# Side-chain swaps in a minibinder against an apricot pentatricopeptide repeat protein

The starting binder covered a largely helical surface of a pentatricopeptide repeat-containing protein from Prunus armeniaca, where aromatic and aliphatic side chains lay among charged ones. The 86-residue minibinder rested on this surface with two helices.

Target sequence: MSVGIALLDVYAKSGLIKDASCVLASLPERSEVTWSSMVAGYVQNGLYEEALMFFHRAKMVGSGSSY

Starting binder: MSKKEKKKLIKDVQKDIKELTKETEEISKKAEKLIKKLKKAAQSGELMKEIEKFRSDLNMLKNNIANGISALEKAIRIVKERIANQ

The predicted pose of the binder on its target:
């Protein structure tokens, strides 16, 4: 919250609000970090098909409408 | 899981990896340009600290994505090997 407020002030004063909004909207949410940990866990346990299925499902959900 | 289903899954995941890699590269490029503009426009040490925190978060995200892709590529190699041995 406070980080976003300070950056918004810089964006507004610099005329960069559209650029910042575009980049922030394009960043993968923290769920991308979570999927990599899950995939690593599947692979460490020898569950290779499961890792692939999990990633594909996670990618499809993120592409569908929300992350 | 059938041999056909495994081949389709590998193809789908390889496509997903290519899309993710391209998107990550494009976002990283845009983010570095924005960081450069923000640093030039920053008027206080507090705003500079916020900009560096953004860069640090971006780098951590990129590293986590790279690690996830590496694990996926290992899984793909092993599943392909299993198909070839059927």
């Amino acid at each position: 919250m406070s980080v976003g407020i300070a950056l918004l002030d810089v964006y507004a004063k610099s005329g960069l609000i559209k650029d910042a909004s575009c980049v922030l909207a394009s960043l993968p949410e923290r769920s991308e970090v979570t999927w990599s940990s899950m995939v690593a866990g599947y692979v460490q346990n020898g569950l290779y098909e499961e890792a692939l299925m999990f990633f594909h499902r996670a990618k499809m959900v993120g592409s569908g409408s929300s992350y | 899981m059938s041999k056909k289903e495994k081949k389709k899954l590998i193809k789908d995941v390889q496509k997903d990896i290519k899309e993710l890699t391209k998107e990550t590269e494009e976002i990283s490029k845009k983010a570095e340009k924005l960081i450069k503009k923000l640093k030039k426009a920053a008027q206080s040490g507090e705003l500079m600290k916020e900009i560096e925190k953004f860069r640090s978060d971006l780098n951590m995200l990129k590293n986590n994505i790279a690690n996830g892709i590496s694990a996926l590529e290992k899984a793909i190699r092993i599943v392909k090997e299993r198909i070839a041995n059927q």

All structures and outcomes described here were computed, and none was measured. Each mutant was built on the best design so far, called the parent sequence. Residues belong to the binder unless assigned to the target.

## 1. E23L/L72F

Glu23 grazed target Lys59, while Leu72 sat against target Trp35, Val39 and Phe55. Engineered into the parent sequence, E23L/L72F was predicted to loosen binding greatly. No reliable pose emerged. Phenylalanine may have been too bulky for this hydrophobic site, although either swap could have been responsible.

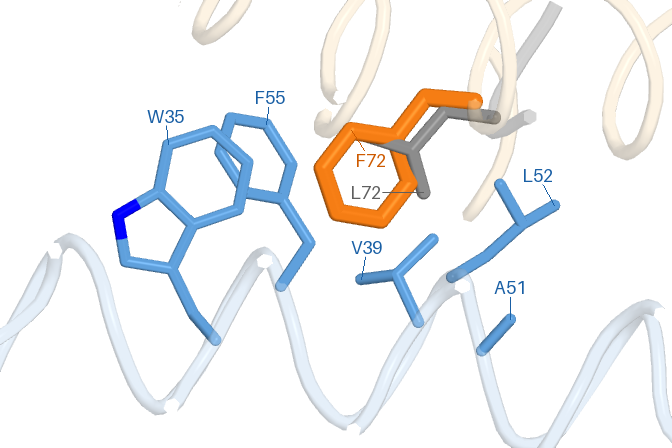
L72F beside target Trp35, Val39 and Phe55, with the old side chain gray, the new one orange and target residues blue. These views use one predicted model apiece and draw its polar contacts as dashes; the description keeps to bonds found in a majority of the models.

## 2. D12N/I69V

Asp12 lay against target His56, and Ile69 just reached target Trp35. Compared with the parent sequence, the binder carrying D12N/I69V showed essentially no change in predicted affinity and was not kept. Both contacts persisted, suggesting that neither required the lost charge or methyl group.

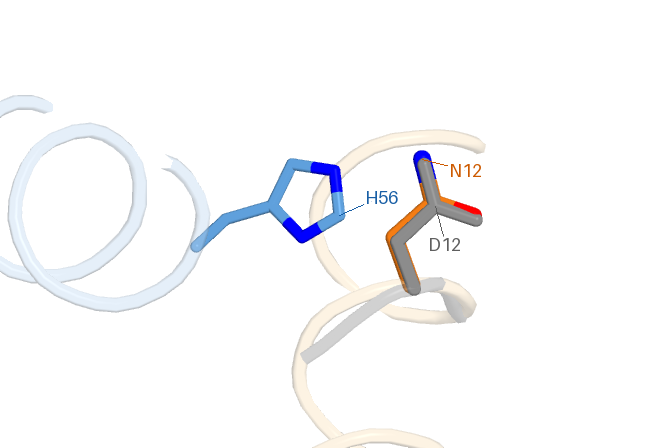
D12N beside target His56.

## 3. V13I/E19D

Val13 contacted target Leu52 and Phe55, and Glu19 formed a salt bridge with target Lys59. The V13I/E19D mutant was expected to bind about as well as the parent sequence, which remained in place. Ile13 kept both partners, whereas the shorter Asp19 lost the bridge, so that ion pair was probably dispensable.

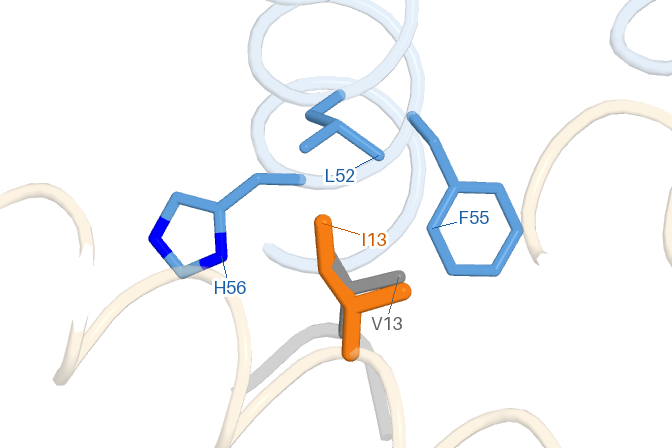
V13I with target Leu52, Phe55 and His56.

## 4. K30V/A75Y

Lys30 brushed target Cys22 and Val23, and Ala75 nestled against target Tyr48 and Leu52. When K30V/A75Y was modeled, the complex was destabilized. Tyr75 kept target Tyr48 but left target Leu52 for Val39 and Val43, which lost their contacts with binder Leu72 and Lys74. The large ring may have crowded its neighbors.

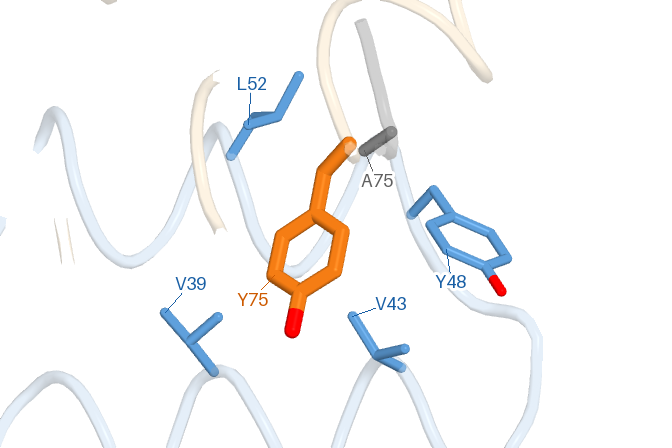
A75Y among target Val39, Val43, Tyr48 and Leu52.

## 5. L9K/A31L

Leu9 rested on target Leu52 and Met53, while Ala31 scarcely reached target Val23. Introducing L9K/A31L sharply weakened predicted binding. The binder could not be placed with confidence. Burying a charge against hydrophobic side chains was a plausible cause, though added bulk at position 31 could also have contributed.

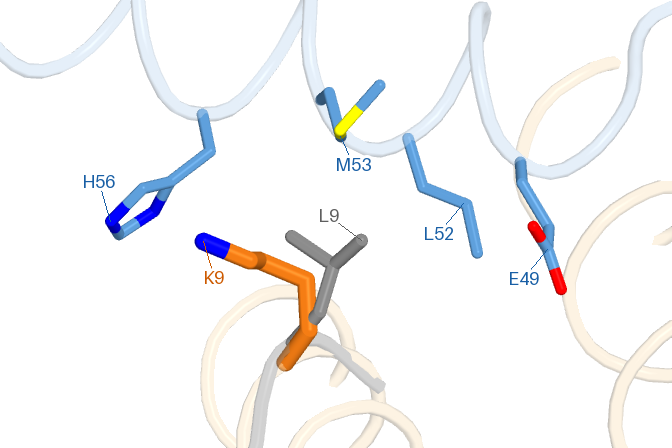
L9K with target Glu49, Leu52, Met53 and His56.

## 6. L61R/A75Y

Leu61 contacted target Pro28, and Ala75 met target Tyr48 and Leu52. Relative to the parent sequence, L61R/A75Y showed a large loss of computed affinity. There was no dependable pose to inspect. Both mutants containing Tyr75 had fared poorly, hinting at limited room there, but neither isolated that swap.

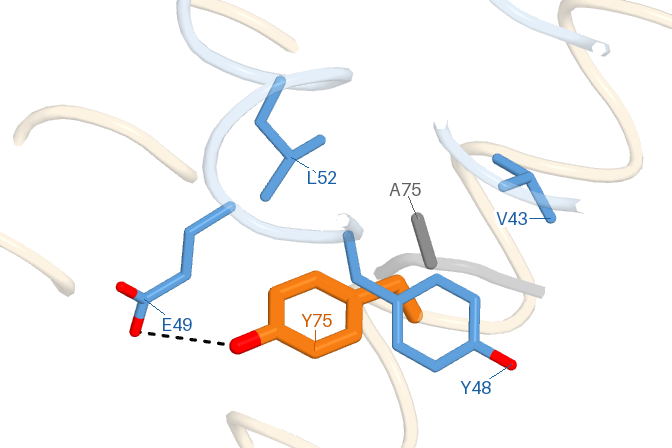
A75Y with target Val43, Tyr48, Glu49 and Leu52.

## 7. M1L/D12T

Met1, ahead of the first helix, touched target Met53, and Asp12 touched target His56. The M1L/D12T mutant was expected to bind less tightly than the parent sequence. Leu1 kept its partner, but Thr12 made only glancing contact. The hydrogen bond from Asp16 to target His56 disappeared, as did the salt bridges of Glu19 and Arg82. Threonine, a poor helix former, may have unsettled the local geometry.

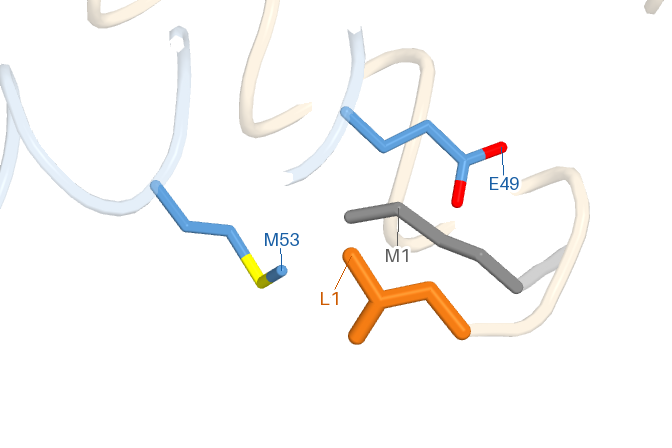
M1L near target Glu49 and Met53.

## 8. V13Y/L47Q

Val13 lay against target Leu52 and Phe55, and Leu47 against target Val10. Modeling V13Y/L47Q gave a less stable complex. Its pose was too uncertain to assign contacts. Tyrosine may have overfilled a site that accepted isoleucine, or polar glutamine may have cost a hydrophobic contact.

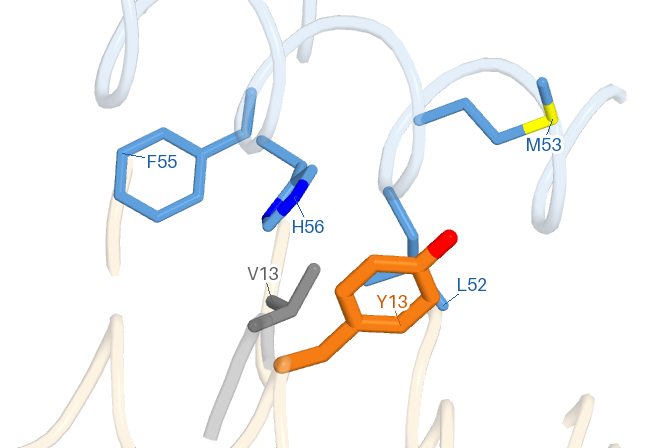
V13Y among target Leu52, Met53, Phe55 and His56.

## 9. L20T/L61R

Leu20 contacted target Trp35 and Phe55, and Leu61 contacted target Pro28. Engineered into the parent sequence, L20T/L61R tightened predicted binding, and both swaps were carried forward.

Thr20 hydrogen-bonded to target Lys59, which lost its bridge to binder Glu19. Arg61 formed a salt bridge with target Glu32, lay along target Pro28 and Arg30, and hydrogen-bonded to the target backbone at Pro28 and Glu29. These polar contacts probably outweighed the lost aromatic packing. Arginine alone was therefore unlikely to explain mutant 6.

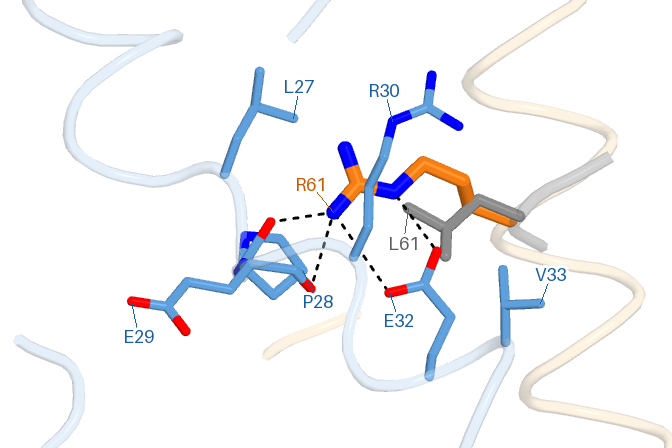
L61R with target Pro28, Glu29, Arg30 and Glu32.

## 10. L9F/E23Q

Leu9 sat on target Leu52 and Met53, and Glu23 now paired with target Lys59. Compared with the parent sequence, L9F/E23Q lost predicted affinity. Phe9 additionally reached target His56, but binder Asp12 lost that contact, and Gln23 had no steady partner. Arg82 also lost its bridge to target Glu49. Crowding by the ring, the missing charge or both could explain the decline.

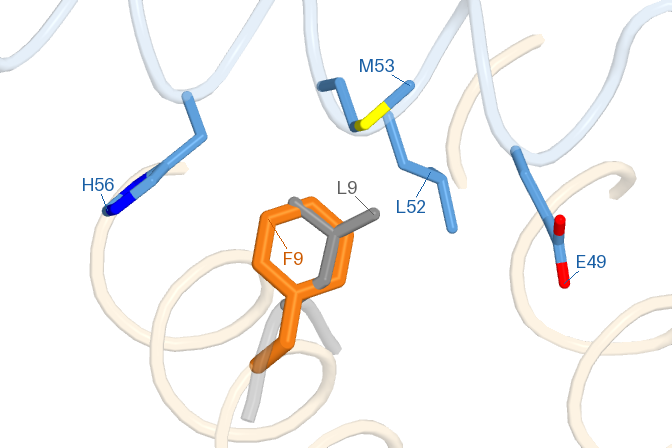
L9F with target Glu49, Leu52, Met53 and His56.

## 11. K6L/L34K

Lys6 formed a salt bridge with target Glu49, and Leu34 touched target Asp19, Ala20 and Val23. The K6L/L34K mutant was expected to bind more tightly and became the parent sequence. Leu6 still leaned on target Glu49, Lys34 retained only target Val23, and Ala71 gained target Val43. The contacts did not readily explain the improvement, since the salt bridges of Lys6 and Lys37 both vanished.

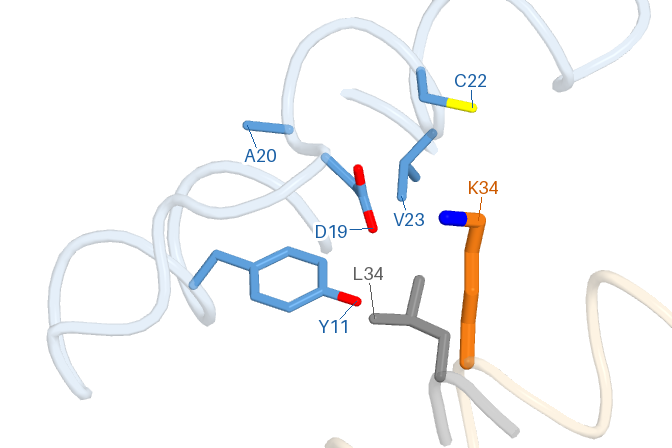
L34K near target Asp19, Ala20 and Val23.

## 12. A71D/V79T

In the second helix, Ala71 met target Val43 and Val79 met target Tyr48. When A71D/V79T was modeled, the complex was stabilized, and both swaps were retained. Asp71 stayed against target Val43, while Thr79 only skimmed target Tyr48, Glu49 and Leu52. No new contact accounted for the gain; polar groups may simply have suited partly exposed positions.

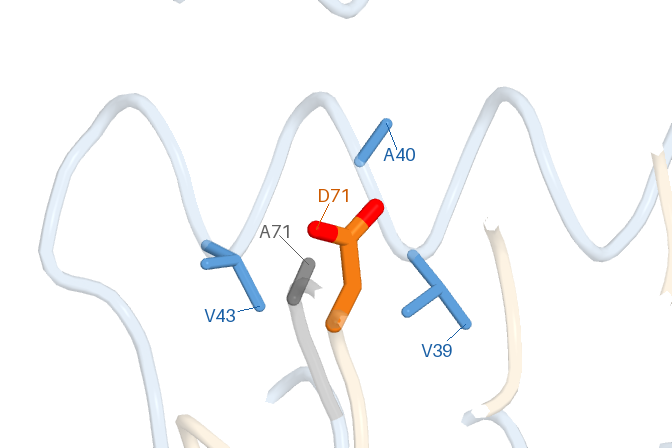
A71D beside target Val39, Ala40 and Val43.

## 13. R61L/I78K

Arg61 bridged to target Glu32 and by now hydrogen-bonded to the backbone of target Tyr67, while Ile78 rested on target Tyr48. Introducing R61L/I78K loosened predicted binding severely. Lys78 kept its partner, but Leu61 merely grazed target Val33, and Glu23 lost its bridge to target Lys59. Removing the arginine's polar contacts seemed the likelier cause, consistent with mutant 9.

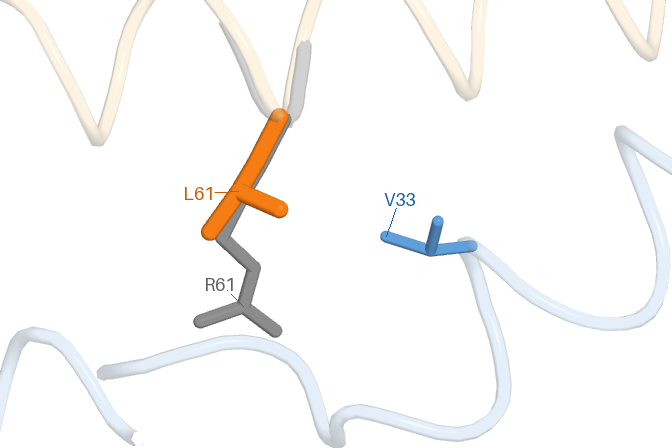
R61L near target Val33, with the old binder laid onto the new pose.

## 14. D12I/L38M

Asp12 contacted target His56, whereas Leu38 no longer had a steady target partner. Relative to the parent sequence, D12I/L38M gained predicted affinity and was adopted. Ile12 lay against target His56, and Met38 remained unengaged. A hydrophobic side chain may have covered the histidine ring better than aspartate, asparagine or threonine had.

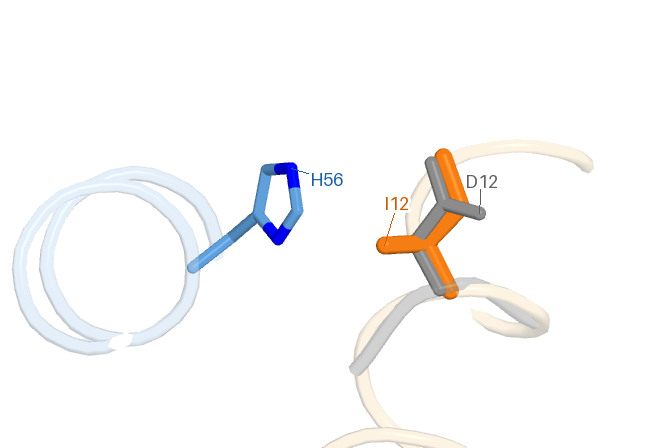
D12I beside target His56.

## 15. I27V/N64G

Ile27 had no lasting target contact, and Asn64 lightly touched target Glu32, Val33 and Ser36. The I27V/N64G mutant was expected to bind far less tightly than the parent sequence. Val27 gained no partner, and Gly64 brushed only target Ser36. Such small contact changes hardly explained the loss, but flexible glycine may have weakened the second helix.

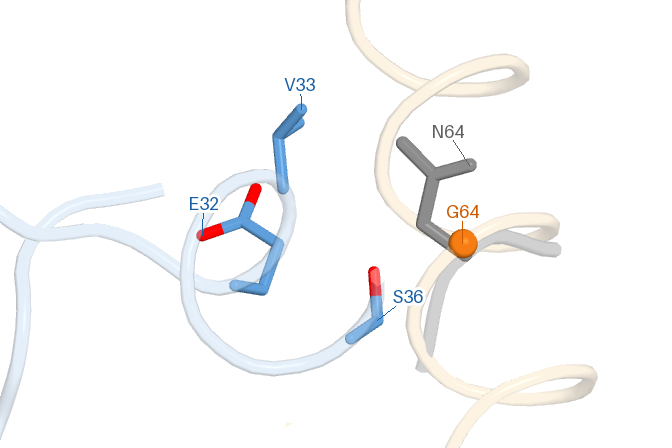
N64G near target Glu32, Val33 and Ser36.

## 16. I12D/K49A

Ile12 lay against target His56, and Lys49 made no steady target contact. Modeling I12D/K49A destabilized the complex. Asp12 still touched the histidine, and Ala49 found no partner. Together with mutant 14, this suggested a preference for isoleucine over aspartate at position 12, although each comparison included a second swap.

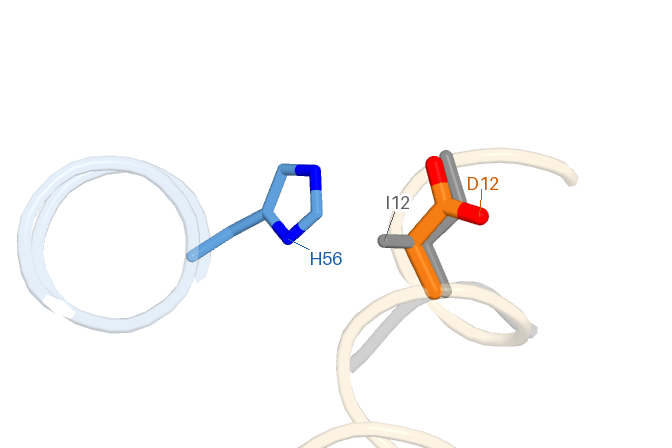
I12D beside target His56.

## 17. T24W/N64W

Thr24 lacked a steady target partner, and Asn64 skimmed target Glu32, Val33 and Ser36. Engineered into the parent sequence, T24W/N64W left predicted binding about the same and was not kept. Trp24 remained unengaged. Trp64 reached target Asp9 and Val33, and its backbone and that of binder Gly68 hydrogen-bonded to target Ser36. These gains may have been offset as Val13 left target Phe55 and binder Ile65 left target Trp35.

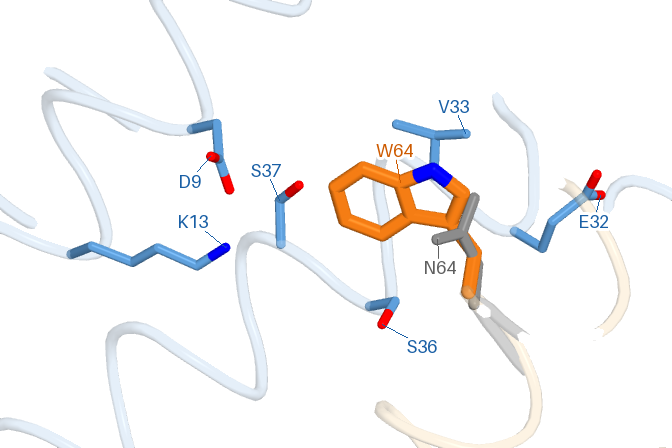
N64W with target Asp9, Glu32, Val33 and Ser36.

## The final design and the target's preferences

The best design was mutant 14, which carried K6L/D12I/L20T/L34K/L38M/L61R/A71D/V79T. It was predicted to bind far better than the starting binder, with a confidently modeled interface.

Final binder: MSKKELKKLIKIVQKDIKETTKETEEISKKAEKKIKKMKKAAQSGELMKEIEKFRSDLNMRKNNIANGISDLEKAIRITKERIANQ

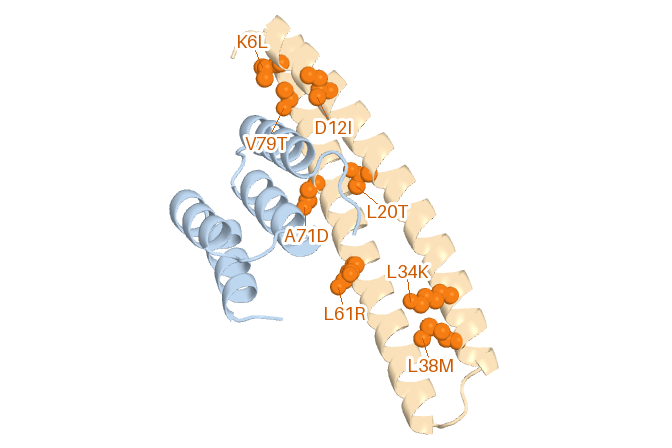
The final complex, with the target pale blue, the binder pale orange and side chains that differ from the start as orange spheres.

The predictions favored a core of small to medium aliphatic side chains. Leu9, Val13, Leu72, Ala75 and Ile76 together covered target Val39, Tyr48, Leu52, Met53 and Phe55. Around them, Ile12 met target His56, binder Ile65 met target Trp35, and binder Ile78 met target Tyr48.

At the edges, the models favored complementary polar groups: arginine at position 61 beside target Glu32, aspartate at 16 for target His56, and glutamate at 23 for target Lys59. Leucine was accepted at position 6, as were polar residues at 20, 71 and 79.

The predictions disfavored mutants with aromatic rings at positions 9, 13, 72 or 75, lysine at 9, glycine at 64, a neutral residue at 23, or a return to leucine at 61. Because the swaps came in pairs, each of these single-position preferences remained an inference.